# A nanobody against fucose-binding lectin II

The starting design was a 120-residue nanobody modelled on a surface of strands and loops on the bacterial fucose-binding lectin II (PA-IIL). Every effect on binding described here is a prediction drawn from computed structures, with nothing measured.

Target sequence: MAKQGVFTLPANISFGVTAYANSQYTETLTVLVDGVSKGTFSGTGANEVSLGHKVFNSGKGAIQVTVSAHGSASDLVSTQVVLGGKANFALLASEDGGDGDYNDCVAILNWAIG

Starting nanobody: QVQLQESGGGLVQAGGSLRLSCAASGSILFINIMGWYRQAPGKQRELVAHSDDDGNTNYADSVKGRFTISRDNAKNTVYLQMNSLKPEDTAVYYCNAQAILYTYELKAYWGQGTQVTVSS

Here is the predicted structure of the unmutated complex.
């Protein structure tokens, strides 16, 4: 099974991360670059509550995103796409319960920035 | 494998204080989140407090202003300072840690729990 929440980006570029929550529990999304945590997004709410937007440098290009809620590591689904041969996105959703709607924390990564 | 060891529970009079400690050991790249949950008889386990690796903390409303969470990342240890204790704080307190392993997997671990009993 392909590993979820793992993305390969070009080295030494800026990329954006935007995250949202749909959960009664506090969602914590963590961005790792080259195995090092570079920041977190956290919050709770029912209707696509914004957890904010941050910009990161891709380092050597090994990007991992994790999500935790209510004392558990959330199950992730993710993909990486290129639109029009130019616009890069990495998409991620998570499930922290059993209902299977995968909306508890949602994130979009995009590059290039600037 | 990761193990969590709690300490510091016990019997205390209402208005008193306790300090819980929990140390994580094992092959851990880093601890993403550490914190405390509690479960009283007949109740669901509930969050008490947690702290992420970016320094953000989250507390249950029922303990805000009375409990303080802190971490010592060099020792992979989390503490819970519990002040102004009330009988309703009586519960088993469980340490929880979410750790990134050297395989880069995120996994959750739980301690065996420590009893806190607050008498009037």
């Amino acid at each position: 099974m392909a590993k979820q929440g793992v993305f390969t980006l070009p080295a030494n570029i800026s990329f954006g991360v935007t995250a949202y929550a749909n959960s009664q529990y506090t969602e914590t999304l963590t961005v790792l670059v080259d195995g090092v945590s570079k920041g977190t997004f956290s919050g709770t709410g029912a209707n696509e509550v914004s957890l904010g937007h941050k910009v990161f440098n891709s380092g050597k290009g090994a990007i991992q995103v994790t999500v935790s809620a209510h004392g558990s590591a959330s199950d992730l689904v993710s993909t990486q796409v290129v639109l029009g041969g130019k616009a890069n996105f990495a998409l991620l959703a998570s499930e922290d319960g059993g209902d299977g709607d995968y909306n508890d924390c949602v994130a979009i990564l995009n590059w290039a920035i600037g | 494998q990761v193990q969590l060891q709690e300490s510091g529970g016990g019997l205390v009079q209402a208005g008193g204080s306790l300090r819980l400690s929990c140390a994580a050991s094992g092959s851990i790249l880093f601890i993403n989140i550490m914190g405390w949950y509690r479960q009283a008889p007949g109740k669901q386990r509930e969050l008490v407090a947690h702290s992420d690796d970016d320094g953000n903390t989250n507390y249950a409303d029922s303990v805000k202003g009375r409990f303080t969470i802190s971490r010592d990342n060099a020792k992979n240890t989390v503490y819970l300072q519990m002040n102004s204790l009330k009988p309703e704080d009586t519960a088993v307190y469980y340490c929880n840690a979410q750790a990134i392993l050297y395989t880069y997997e995120l996994k959750a671990y739980w301690g065996q729990g420590t009893q806190v009993t607050v008498s009037s």

Residues are numbered sequentially along each chain, with no antibody scheme applied. CDR1 lay across the lectin's Thr28, Thr30, Leu32 and Ser37, while CDR2 made hydrogen bonds to its Thr26, Ser37 and Thr40. CDR3 ran from the lectin's Gln64, Thr66 and Ser68 to its loop at His70–Ala73, where the nanobody's framework residues Tyr37 and Trp110 also rested.

All substitutions were in the nanobody. Each candidate was built on the incumbent, the best design up to then, and its substitutions were kept only if it was predicted to do better.

## The three CDRs on the lectin's strands and loop

The first candidate combined Asp53→Thr, Asn96→Asp and Tyr104→His. Asp53 had hydrogen-bonded to the lectin's Ser37, and Asn96 to the backbone of its Gly71. Tyr104 had packed against the target's Gly35 and made a backbone hydrogen bond to its Gln64. Introducing the three greatly decreased predicted affinity. No reliable pose emerged, and the blame could not be divided among them.

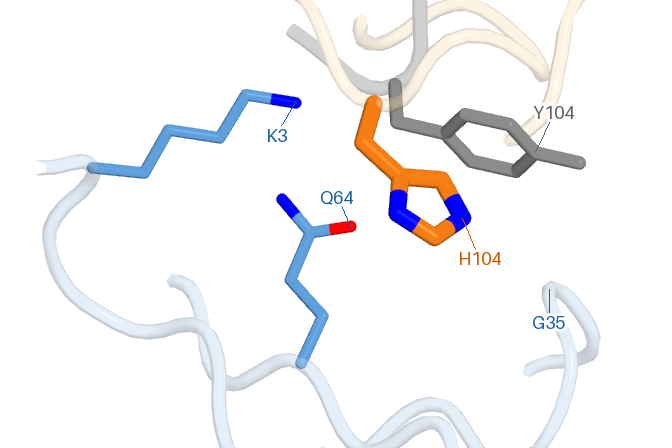
Tyr104→His beside target Lys3, Gly35 and Gln64, with the old side chain gray, the new one orange and the target's residues blue. The close-ups each come from a single predicted structure, whose polar contacts are dashed; only those that persist from model to model count as bonds in the text.

In CDR1, Phe30→Tyr came with Ile33→Asn. The phenylalanine had rested on the lectin's Leu32 and Ser37, and the isoleucine on its Thr28. Following these substitutions, the modelled complex was far less stable. It had no dependable pose; both changes put polar groups into nonpolar contacts, and either might have been costly.

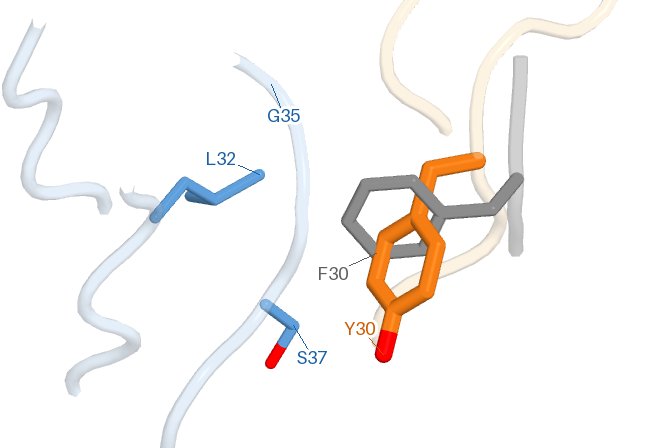
Phe30→Tyr near target Leu32, Gly35 and Ser37.

Leu106→Ile altered a CDR3 residue lying on the lectin's Thr66 and Ala73. It sharply weakened predicted binding, and the nanobody could not be placed with confidence. The two side chains are isomers, so shape was the likely issue: isoleucine branches nearer the backbone and may not fill the same space.

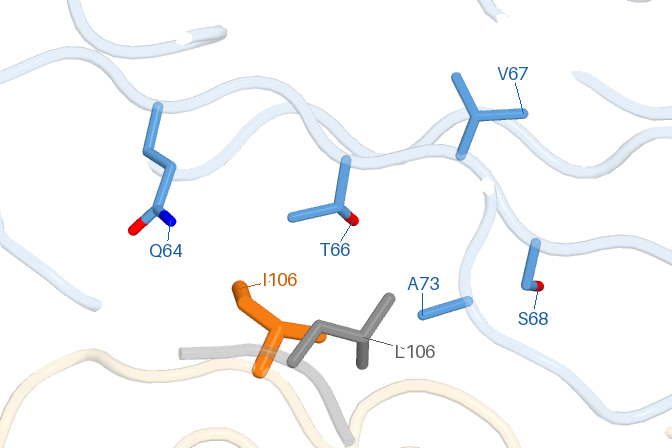
Leu106→Ile among target Gln64, Thr66, Val67, Ser68 and Ala73.

Consider next Asn32→Leu with Asn96→Glu, replacing asparagines that hydrogen-bonded to the lectin's Thr30 and Gly71 backbone, respectively. Relative to the incumbent, predicted affinity was much lower, and the pose was uncertain. Leucine's side chain cannot hydrogen-bond, and glutamate is longer and charged, so both were plausible culprits.

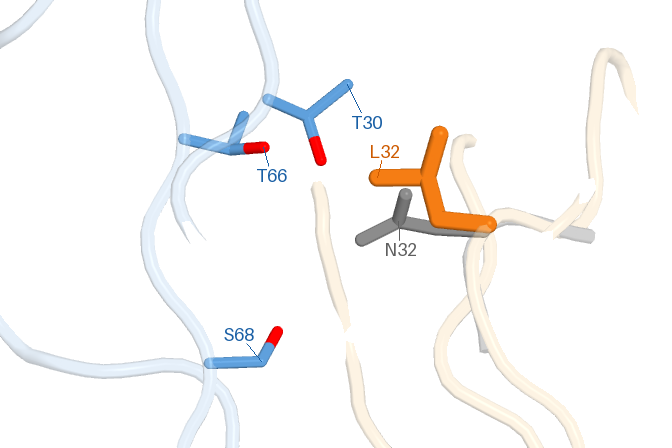
Asn32→Leu, overlaid on the earlier design's pose, with target Thr30, Thr66 and Ser68.

The next candidate carried Gln98→Val, Glu105→Lys and Lys107→Glu. Gln98 had hydrogen-bonded to the lectin's Ser68 and packed on its Gly71 and Ser72. Glu105 only grazed the target's Lys3, and Lys107 had no persistent partner on the lectin. Introducing this set increased predicted affinity, making it the incumbent.

Val98 kept the Gly71 contact, while neither reversed charge engaged the target steadily. Elsewhere, Asp54 lost a salt bridge to the lectin's Lys54, and Asp52 and Tyr104 stopped packing on its Thr40 and Gly35, respectively. These losses hardly explained a gain, and no single substitution could be credited.

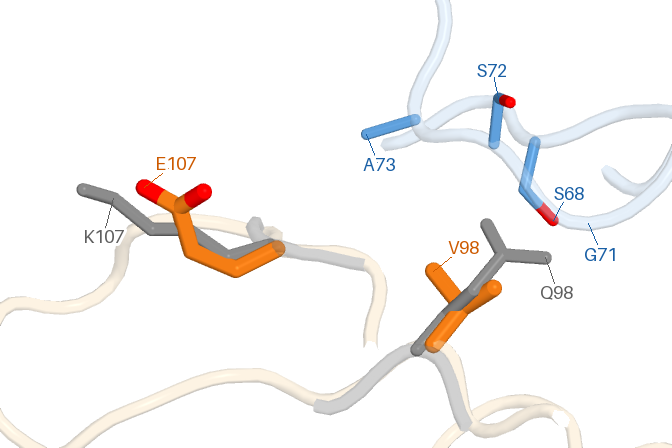
Gln98→Val and Lys107→Glu, with target Ser68, Gly71, Ser72 and Ala73.

Phe30→Trp and Asn58→Tyr enlarged the residue on the lectin's Leu32 and Ser37 and the one hydrogen-bonded to its Thr26. Following the pair, the complex was predicted to be less stable. Trp30 packed on Ser37 but not Leu32, and Tyr58 merely brushed Thr26. Extra bulk seemingly bought less contact at both sites.

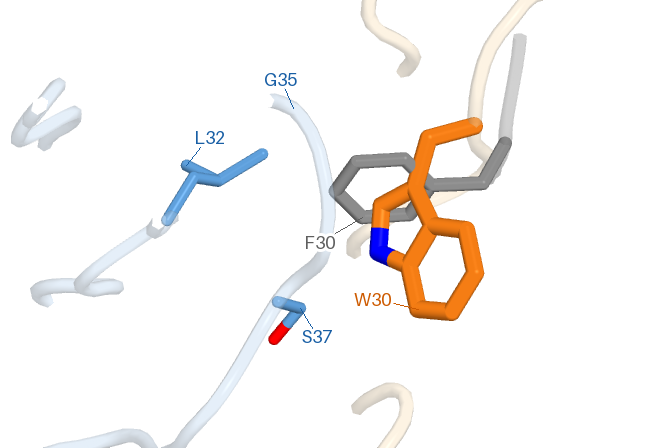
Phe30→Trp near target Leu32, Gly35 and Ser37.

Asn96→Ser, on its own, shortened the side chain that packed on the lectin's Gly71 and bonded to its backbone. It severely weakened predicted binding, leaving no trustworthy pose. Serine probably could not reach that backbone. Taken with the earlier acidic replacements, this suggested a need for both the length and the neutral amide of asparagine.

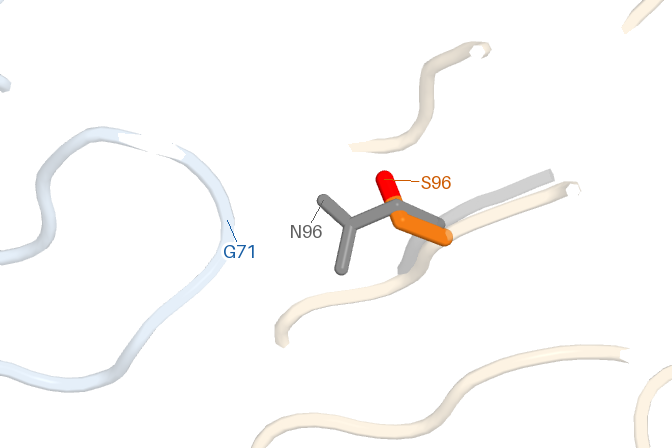
Asn96→Ser beside target Gly71.

Take Tyr104→Leu, at a position now attached through its backbone hydrogen bond to the lectin's Gln64. Compared with the incumbent, predicted affinity fell steeply, and no convincing pose was found. Leucine could in principle make the same backbone bond, so the contacts did not explain the loss.

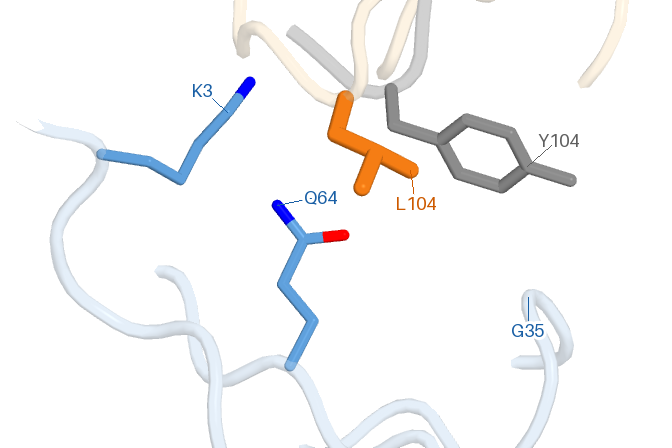
Tyr104→Leu with target Lys3, Gly35 and Gln64.

## The Ser37–Thr40 strand and its neighbours

Asp54→Gln changed a CDR2 residue that packed on the lectin's Gly39 and Thr40 and hydrogen-bonded to the side chain and backbone of that threonine. Introducing glutamine raised predicted affinity, and it was carried forward.

Gln54 kept the packing but traded the Thr40 bonds for one to the lectin's Ser37, while Asp52 packed on Thr40 again. A longer, neutral amide may have suited this hydroxyl-bearing strand better. It may also have relieved repulsion among the nanobody's adjacent aspartates.

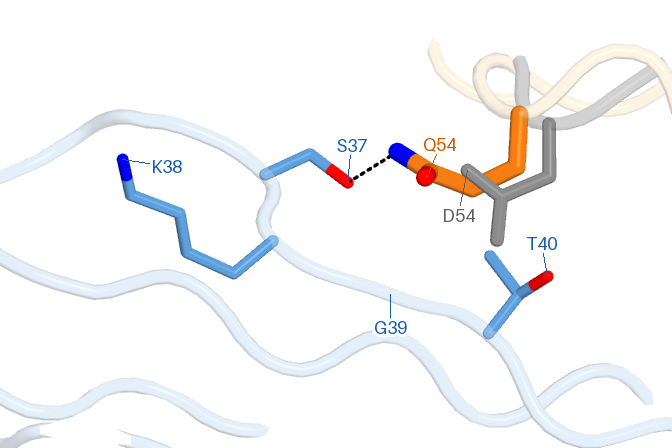
Asp54→Gln along target Ser37, Lys38, Gly39 and Thr40.

Phe30→Asp and Tyr104→Gly removed the ring on the lectin's Leu32 and Ser37 and the side chain of the residue backbone-bonded to its Gln64. Afterwards the modelled complex was about equally stable, so the incumbent stayed.

Asp30 scarcely reached its neighbours, but Gly104 preserved the backbone bond. The nanobody's Asn32 gained packing on target Thr30 and a hydrogen bond to Thr66, and Val98 gained packing on target Ser72, perhaps in compensation. Neither ring was indispensable in this combination.

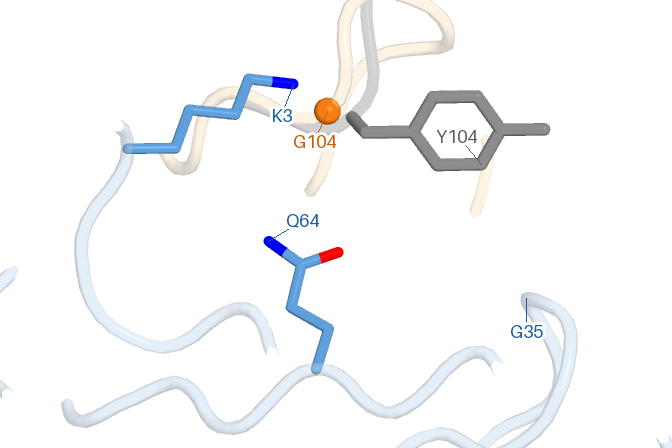
Tyr104→Gly with target Lys3, Gly35 and Gln64.

## The Thr30–Ser68 face and the rim near Lys3

Asn32→His put an imidazole in place of the amide that hydrogen-bonded to the lectin's Thr30. It greatly weakened predicted binding. Yet His32 kept that bond, packed on Thr30 and added a bond to target Ser68, while Val98 picked up target Ala73. Nothing in these contacts accounted for the drop.

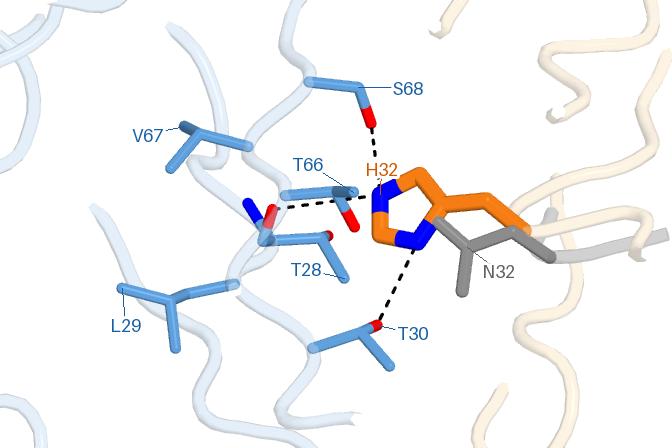
Asn32→His among target Thr28, Leu29, Thr30, Thr66, Val67 and Ser68.

Now consider Thr103→Ala, at a CDR3 position that only skimmed the lectin's Lys3. Against the incumbent, predicted affinity rose, and the alanine was kept.

Ala103 had no lasting contact with the target, so the effect was presumably indirect, perhaps a resettling of the loop. Phe30 gained packing on the lectin's Thr30, Val98 gained packing on its Ser72, and Asn32 bonded to its Ser68. Meanwhile Ile100 stopped packing on target Leu32, and Ala108 on target Ser72.

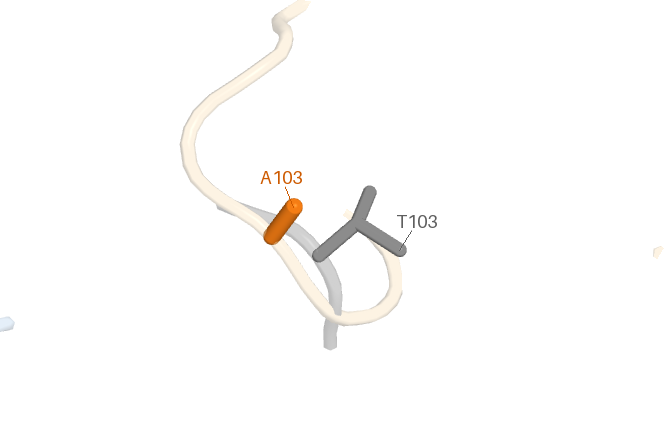
Thr103→Ala, with no target residue close enough to draw.

Phe30→Trp, Asn96→Asp and Ala108→Gln came together. Phe30 had covered the lectin's Thr30, Leu32 and Ser37, Asn96 had held its Gly71, and Ala108 had lightly touched its Gly71–Ala73 stretch. Introducing them cut predicted affinity drastically.

The nanobody took a different pose, with Trp30 lacking steady contact, Asp96 salt-bridged to the lectin's Lys60 and Gln108 grazing its Asp34 and Lys60. The salt bridge belonged to that displaced arrangement and said little about the original site.

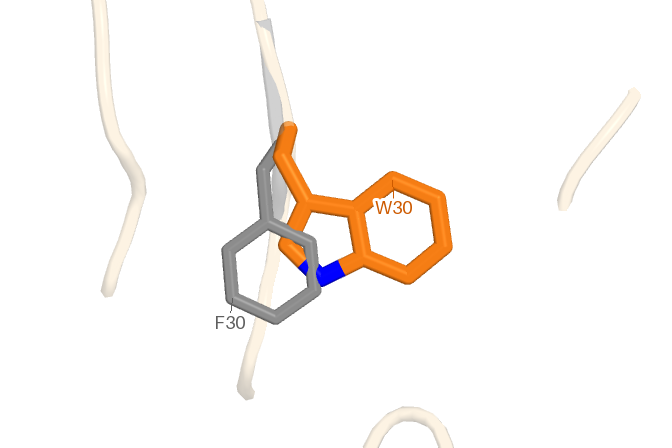
Phe30→Trp, with the old binder overlaid on the new pose and no target residue near enough to draw.

His50→Thr was paired with Tyr104→Gln. His50 had packed on the lectin's Thr26, and Tyr104 by now lay on its Lys3 and Val6 while still bonding to Gln64. Following these changes, the predicted complex was much less stable.

Thr50 made no steady contact, and Gln104 kept only the backbone bond. Ala108 regained target Ser72, but the Phe30 contact with target Thr30, the Asn32 bond to Ser68 and the Asp52 packing on Thr40 all went. Losing rings at both edges may have loosened the whole fit.

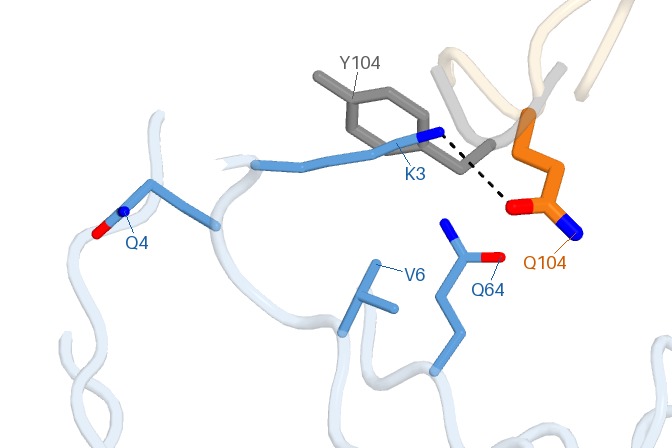
Tyr104→Gln beside target Lys3, Gln4, Val6 and Gln64.

Asn32→His returned, accompanied by Asp53→Ser. Asn32 was then hydrogen-bonded to the lectin's Thr30 and Ser68, and Asp53 to its Ser37. The pair improved predicted binding and gave a new incumbent.

His32 hydrogen-bonded to the lectin's Thr30, Thr66 and Ser68 and to the backbone of Thr28 and Ser68, and it packed across Thr28, Leu29 and Thr66–Ser68. Ser53 kept the Ser37 bond, Gln54 added one to that residue's backbone, and Val98 packed on target Ser68. An imidazole, flat and able to donate or accept hydrogen bonds, plausibly suited these hydroxyl-rich strands. Histidine alone had fared badly, however, so Ser53, the intervening Ala103 or both may have let it settle.

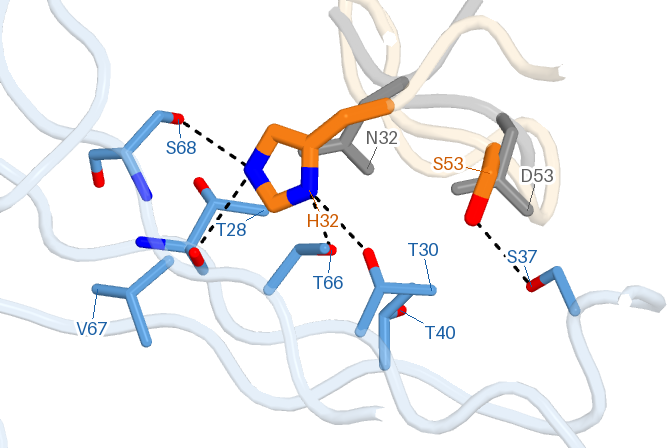
Asn32→His and Asp53→Ser, with target Thr28, Thr30, Ser37, Thr40, Thr66, Val67 and Ser68.

## The flanks at Thr40 and Gly71–Ala73

Take next Gln54→Trp with Leu106→Ile. Gln54 had bonded to the lectin's Ser37 and packed on its Gly39 and Thr40, while Leu106 covered its Thr66 and Ala73. Relative to the incumbent, predicted affinity was far lower, with no credible pose. Isoleucine had already been very costly alone, so tryptophan's share remained unknown.

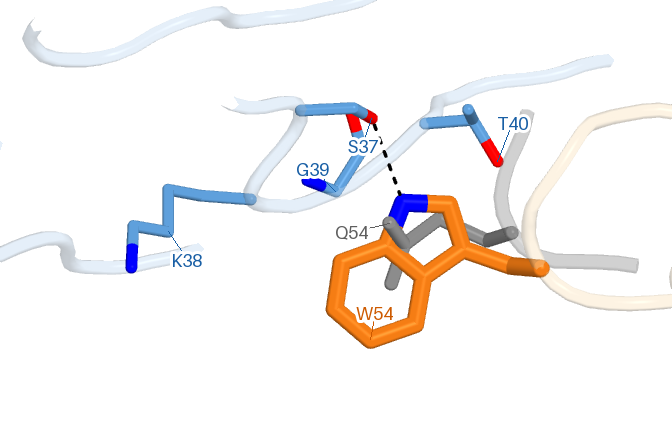
Gln54→Trp along target Ser37, Lys38, Gly39 and Thr40.

Asn56→Asp placed a charge on a CDR2 residue hydrogen-bonded to the lectin's Thr40. Introducing it left predicted affinity essentially unchanged, and it was not kept. Asp56 made only glancing contact with Thr40. The lost bond was probably dispensable, with Asp52 also serving that threonine.

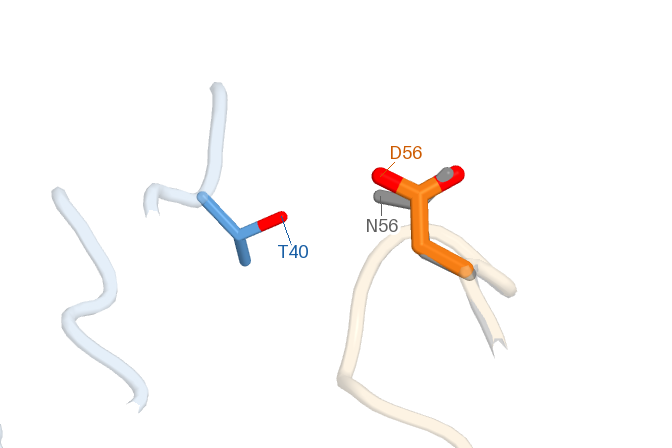
Asn56→Asp beside target Thr40.

Ala108→Met lengthened a side chain then packed against the lectin's Ser72. Following this substitution, the modelled complex was far less stable and had no well-defined pose. There was probably little room against that loop, a reading consistent with the earlier candidate containing Gln108.

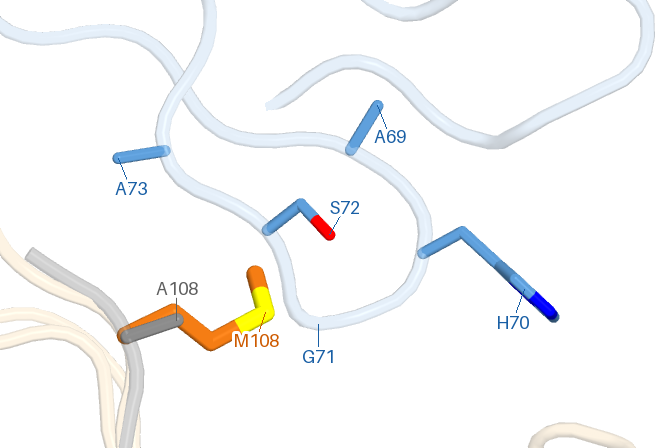
Ala108→Met, overlaid on the earlier design's pose, with target Ala69, His70, Gly71, Ser72 and Ala73.

Ser53→Asp restored the original residue opposite the lectin's Ser37, and Val98→Asp replaced a side chain packed on its Ser68 and Gly71–Ala73. Together they greatly weakened predicted binding, and no pose could be trusted. Burying a carboxylate at 98 was a likely cost. The reversion also recreated the His32 and Asp53 pairing that had done poorly before, so either could have been responsible.

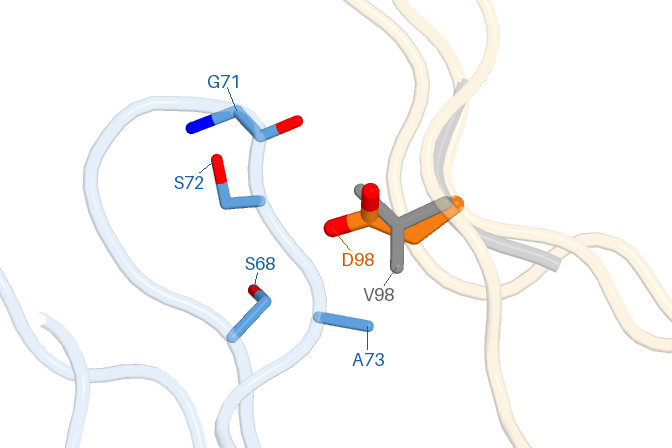
Val98→Asp, overlaid on the earlier design's pose, with target Ser68, Gly71, Ser72 and Ala73.

## What the lectin asks of a binder

The best design carried Asn32→His, Asp53→Ser, Asp54→Gln, Gln98→Val, Thr103→Ala, Glu105→Lys and Lys107→Glu. It was predicted to bind far better than the starting nanobody, and its interface was modelled with confidence.

Final nanobody: QVQLQESGGGLVQAGGSLRLSCAASGSILFIHIMGWYRQAPGKQRELVAHSDSQGNTNYADSVKGRFTISRDNAKNTVYLQMNSLKPEDTAVYYCNAVAILYAYKLEAYWGQGTQVTVSS

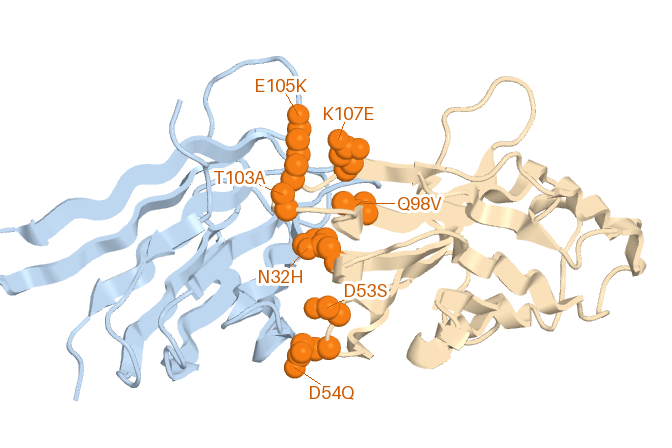
The final complex, with the target pale blue, the binder pale orange and side chains that differ from the start shown as orange spheres.

The predictions favored mostly neutral hydrogen-bonding side chains over the lectin's serines and threonines. The nanobody's His32 bridged the Thr28–Thr30 and Thr66–Ser68 strands, but was favored only in a design that also had Ser53 and Ala103. Ser53 and Gln54 held the lectin's Ser37, and Asp52 its Thr40, while the bond from position 56 seemed optional.

Around the lectin's Gly71 loop, the models preferred a close fit: asparagine at nanobody position 96, compact valine at 98, leucine at 106 and alanine at 108, beside the unvaried Tyr37 and Trp110. Phe30 and Tyr104 supplied packing at the edges, although one candidate did about as well without either ring.

The predictions argued most directly against serine at 96, leucine at 104, isoleucine at 106 and methionine at 108. Acids at 96 or 98 and larger rings at 30 also appeared only in poorer candidates, though always alongside other substitutions.